Engineer: What are we starting from, and how does it sit?

The target is Arabidopsis thaliana general transcription and DNA repair factor IIH subunit TFB5: MVNAIKGVFVSCDIPMTQFIVNMNNSMPPSQKFIIHVLDSTHLFVQPHVEQMIRSAISDFRDQNSYEKPTS

The starting design is a 90-residue minibinder: SNSNLSDEEKQETIDTIVENAEEFAKQGGGDFKPKKDIKLEDVLDKMAKKLGLSEEQKKELESKLKDLMKKYGIKPKQIVNFIAALIAAQ

In silico complex, binder last:
């Protein structure tokens, strides 16, 4: 109805961006959460998935680093 | 206005656009390297037409976007392409 979309800007590396795009594509139309893919490292997503996306980015990075969290 | 939005709805839309632009600037928008050379004036005209903004509301949006560019060191090309992408996604 209203053309304004509040969202969250996400910047991540190319493999993580593709992972997020694939996740979005696997969702039913009513559950898609990507507002726009700006480029291979920049996404604009709906606010309700912010924590899920940031957690997924953290988990993906840990898997790729093959290193236990040190903090 | 073309959208039949109330003045309050138009103002909320402006506020939301500015909030999104600020998130863009804070979250790495300075690393965004758009290929298109889109002018700020053209995006503002398109936004005003789509939302039915008055000239005063259009100037308010312009001023706030320029303030964000100064505050975060974001180039016009970067923020304008972000805003243009949001309009196209509607």

Analyst: Binder helix 1 follows the target's N-terminal loop to Phe9, on a strand. Binder Phe32 and helix 4 cover the target's sheet around His36, Leu38 and Phe44. All structures and outcomes here are computed predictions, presumably reasonable but not measured. Each mutant is made from the template, the best design so far.

Engineer: Binder Leu5, in a loop, rests on target Val2. Would L5T be expected to bind less well than the template?

Analyst: No, comparable binding is predicted, and the template stays. Thr5 loses that contact, but binder Lys10 reaches the valine, perhaps compensating.

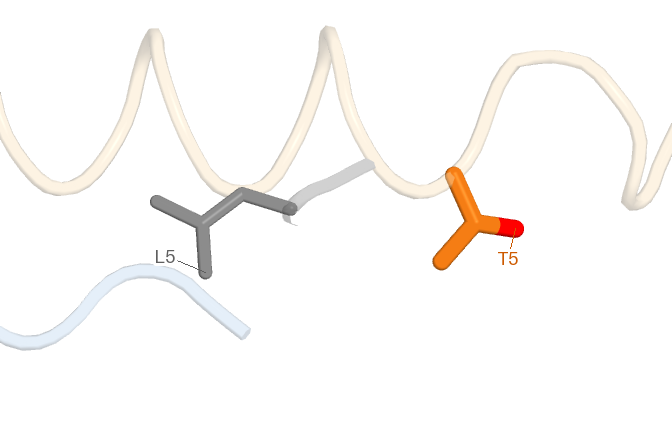
L5T, with the old side chain gray and the new orange; target residues, blue elsewhere, are too distant to appear. Each close-up shows one of several predicted models, with close polar atoms joined by dashes; the description keeps to bonds found in a majority of the models.

Engineer: In binder helix 1, Phe24 and Gln27 touch target Phe9, while Lys50 in helix 2 has no regular partner. How does F24M+Q27M+K50L affect the thermodynamic favourability of binding?

Analyst: It is predicted to be about unchanged, so none is kept. The pose shifts, with both methionines on target Phe9, Met24 adding target Leu38 and Met27 target His42. Binder Leu50 grazes target Met1. Binder Asn20 loses its hydrogen bond to target Gly7, possibly offsetting the gains.

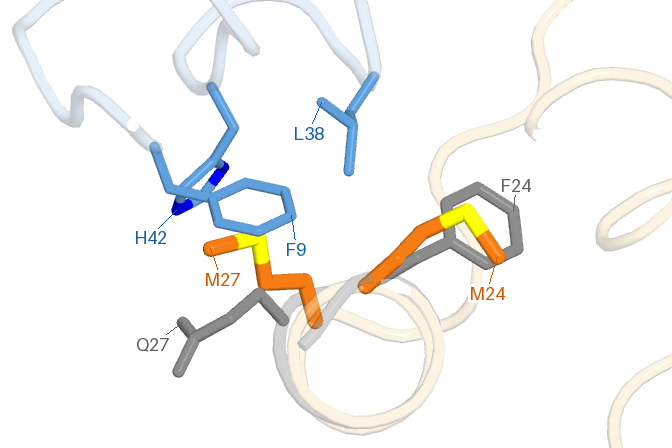
F24M and Q27M with target Phe9, Leu38 and His42.

Engineer: What does K50H, at that same unengaged lysine, do to predicted affinity?

Analyst: Predicted affinity holds steady, as does the template. His50 meets target Val2 and binder Thr13 hydrogen-bonds to target Asn3, but binder Glu23 nears target Glu50, where repulsion may cancel any benefit.

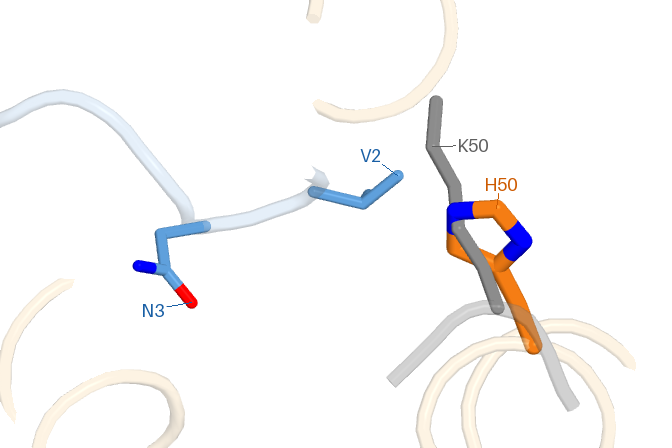
K50H with target Val2 and Asn3.

Engineer: Binder Gln27 lies against target Phe9, and binder Gly30, in a loop, makes no lasting contact. State how Q27K+G30K alters the interaction.

Analyst: The modelled interaction is essentially unaltered, and neither carries forward. Lys27 still touches target Phe9, though near the similarly charged target Arg54, and Lys30 finds no partner. The added charges seem to offer little.

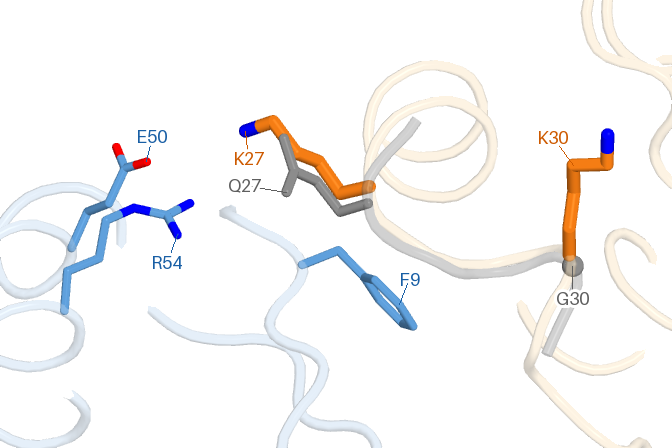
Q27K+G30K with target Phe9, Glu50 and Arg54.

Engineer: Thr13 in binder helix 1 touches target Ala4. Is it true, as my colleague predicts, that T13N binds more poorly?

Analyst: No, it is predicted to bind slightly more strongly, and becomes the template. Asn13 keeps that contact and hydrogen-bonds to the alanine's backbone, while binder Ile17 and Leu51 also close in on it. The longer amide probably reaches exposed loop backbone more easily.

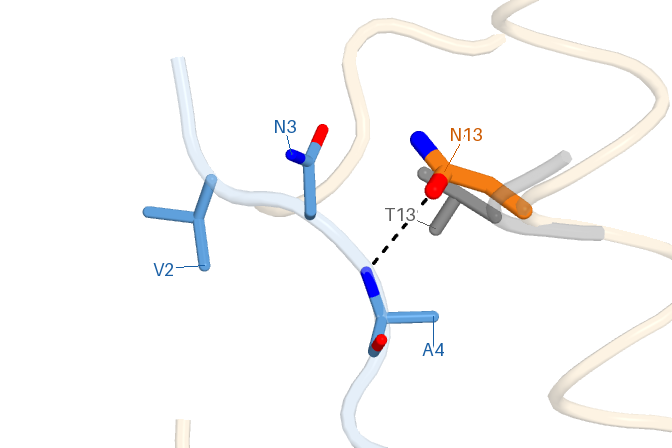
T13N with target Val2, Asn3 and Ala4.

Engineer: Binder Phe24 meets target Phe9, and the binder's loop residue Phe32 covers target Leu38, Asp39 and His42. Does F24W+F32M impair binding?

Analyst: Yes, predicted binding is impaired, and the pair is dropped. No reliable pose emerges. Tryptophan may be too bulky, or methionine a poor substitute for a flat ring, but the effects cannot be separated.

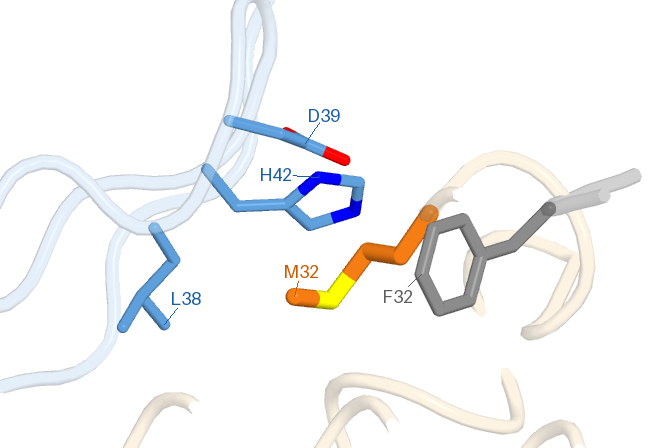
F32M with target Leu38, Asp39 and His42.

Engineer: F32T+A89M changes that same loop phenylalanine and Ala89 in binder helix 4, now against target Ile35. Would this mutant be expected to bind less well?

Analyst: Yes, far weaker binding is predicted, so the template stands. The placement is too uncertain to read contacts. Both mutants lacking Phe32 suffer, suggesting its ring matters, although neither isolates it.

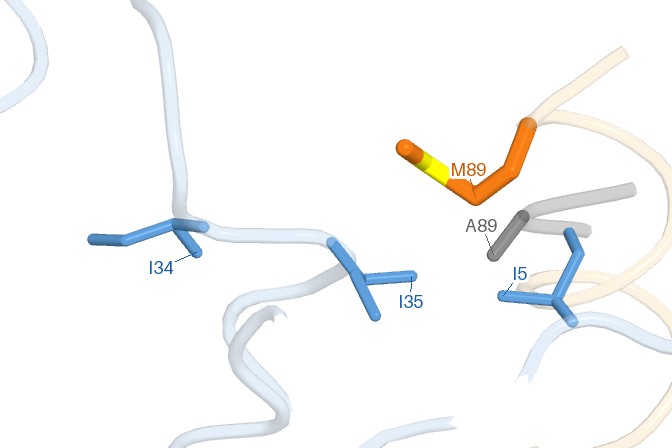
A89M with target Ile5, Ile34 and Ile35.

Engineer: In binder helix 1, Asn13 bonds to target Ala4, and Thr16 touches target Ala4 and Lys6. How does N13T+T16S affect the favourability of binding?

Analyst: It goes down sharply in the prediction, with no trustworthy pose, and both are discarded. Restoring Thr13 should only undo a slight gain, which implicates T16S. Threonine's methyl group may supply packing that serine cannot.

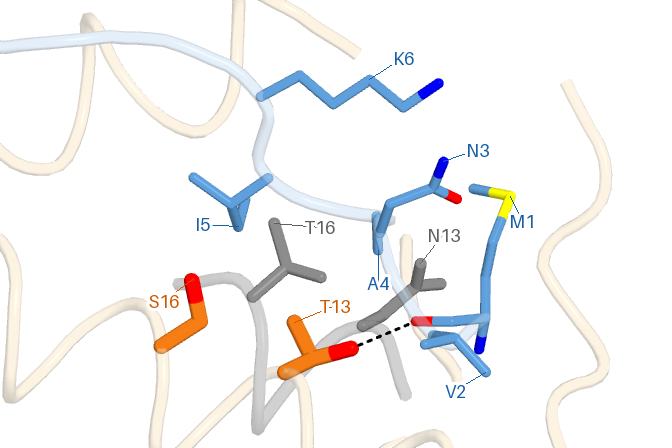
N13T+T16S with target Met1 through Lys6.

Engineer: What does Q27N, shortening the binder glutamine on target Phe9, do to predicted affinity?

Analyst: It lowers predicted affinity, so the template is retained. Without a dependable pose, contacts cannot explain why. Asparagine may hold its polar amide awkwardly beside the ring.

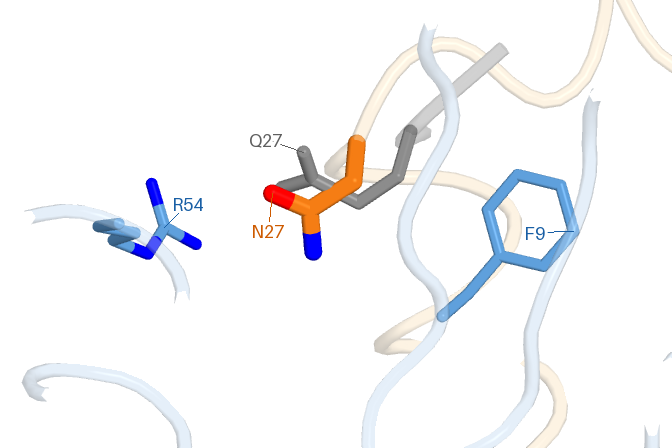
Q27N with target Phe9 and Arg54.

Engineer: Glu23 in binder helix 1 only brushes target Phe9, where binder Gln27 rests. State how E23S+Q27G alters the interaction.

Analyst: The computed interaction is greatly enhanced, making this the template. Ser23 hydrogen-bonds to the backbone of target Phe9, while Gly27 skims target Phe9, Val10 and Ser11. Smaller residues plausibly let the helix approach the strand, and removing glutamate may ease repulsion from target Glu50. The credit belongs to the pair.

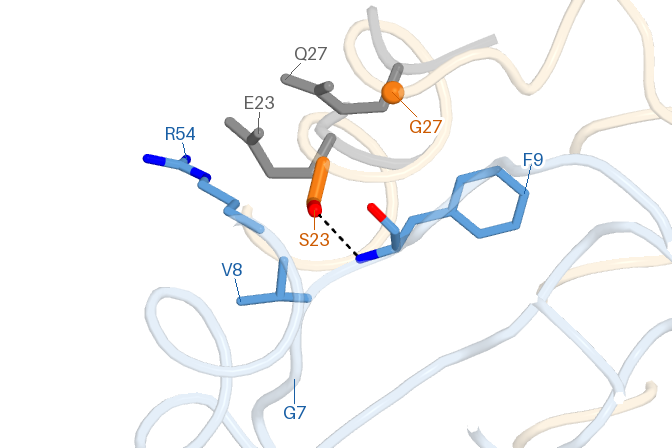
E23S+Q27G with target Gly7, Val8, Phe9 and Arg54.

Engineer: Binder Asn13 and Thr16 hold target Ala4, Thr16 also meets target Lys6, and Asn20, further along their helix, bonds to the backbone of target Ile5 and Gly7. My colleague expects N13T+T16N+N20T to bind more poorly. Do you agree?

Analyst: Yes, far more poorly by prediction, and it is set aside. No convincing pose forms. Losing the amides that grip the target's backbone is a likely cause, though replacing Thr16 may contribute.

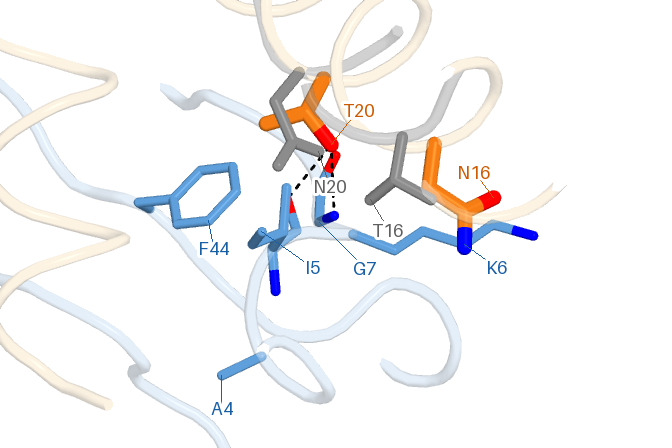
T16N and N20T with target Ala4 through Gly7 and Phe44.

Engineer: Glu19 in binder helix 1 forms a salt bridge with target Lys6, Leu51 in helix 2 touches target Val2, and Leu86 in helix 4 meets target Phe44. Does E19Y+L51Q+L86W impair binding?

Analyst: Yes, severe impairment is predicted, and none is adopted. Tyr19 lies against target Lys6 without the charge pairing. Gln51 bonds to target Val2's backbone and Trp86 spans target Ala4 and Phe44, but binder Asn13 loses its packing against target Ala4, and binder Phe32 leaves target Leu38. The lost salt bridge or crowding by tryptophan could be responsible.

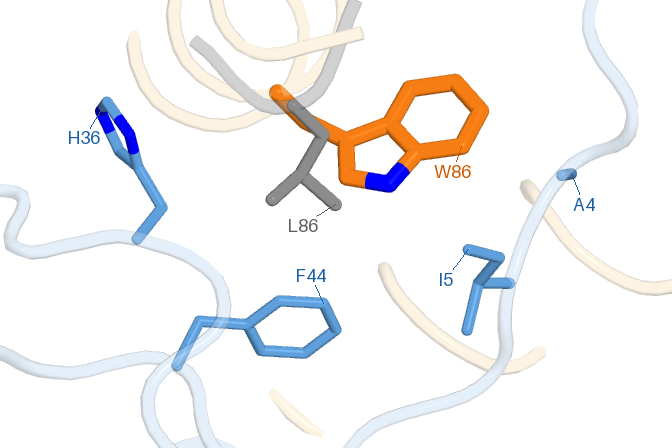
L86W with target Ala4, Ile5, His36 and Phe44.

Engineer: Binder Ser3 is an unengaged loop residue, binder Asn13 bonds to target Ala4, and binder Gly27 skims the target's Phe9 strand. Would S3E+N13T+G27L be expected to bind less well than the template?

Analyst: Yes, weaker binding is predicted, leaving the template in place. Glu3 has no partner, Thr13 trades the backbone bond for one to target Asn3, and Leu27 makes only glancing contacts despite its size. Either of the latter two changes could account for the loss.

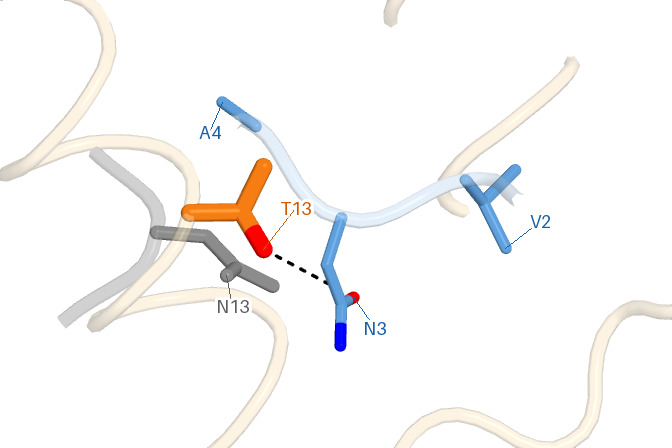
N13T with target Val2, Asn3 and Ala4.

Engineer: Like Ser3, Val80 and Ala84 in binder helix 4 have no persistent target contact. How does S3E+V80A+A84L affect the favourability of binding?

Analyst: It is predicted to rise slightly, and this becomes the template. None of the new side chains engages the target. Binder Leu5 gains target Val2 and binder Gln90 gains target Met1, while binder Lys50 leaves target Val2 and binder Phe82 leaves target Leu38. These exchanges do not clearly explain the gain.

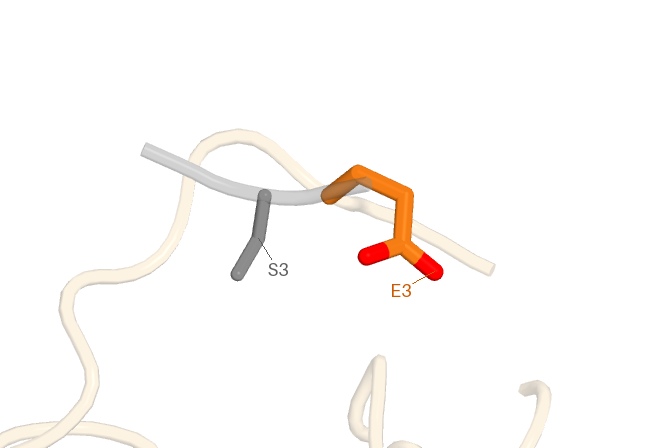
S3E, with no target residue near enough to show.

Engineer: Which design is best overall?

Analyst: The one carrying S3E+T13N+E23S+Q27G+V80A+A84L. It is predicted to bind far better than the start, with moderate confidence in its interface.

Its sequence is: SNENLSDEEKQENIDTIVENAESFAKGGGGDFKPKKDIKLEDVLDKMAKKLGLSEEQKKELESKLKDLMKKYGIKPKQIANFILALIAAQ

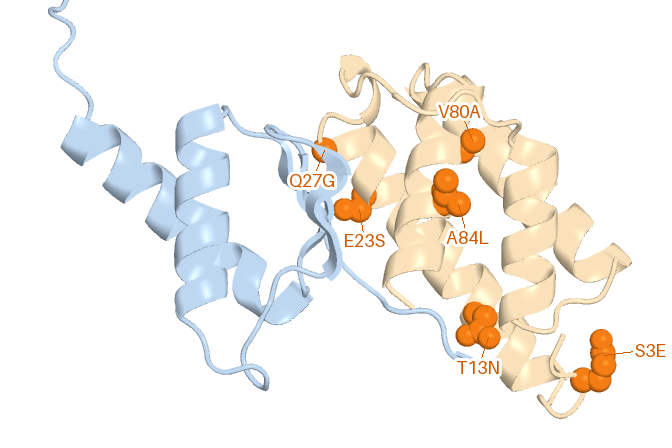
The final complex, with the target pale blue, the binder pale orange and side chains that differ from the start as orange spheres.

Engineer: What does this target want from a binder?

Analyst: The predictions favor compact polar side chains along helix 1 that hydrogen-bond to the target's backbone: binder Asn13 to target Val2 and Ala4, binder Asn20 to target Ile5 and Gly7, and binder Ser23, accompanied by Gly27, to target Phe9. They also favor keeping binder Thr16 against target Ala4 and Lys6, and the acidic binder Glu19 beside that lysine.

Over the sheet they favor hydrophobic cover, with binder Phe24 and Phe82 on target Phe9, binder Phe32 on target Leu38 and His42, and binder Leu86 on target Phe44. They argue against serine at binder position 16 and asparagine at 27. More tentatively, since those mutations come in groups, they discourage removing Asn20, Phe32 or the salt bridge, and placing tryptophan at binder position 24 or 86.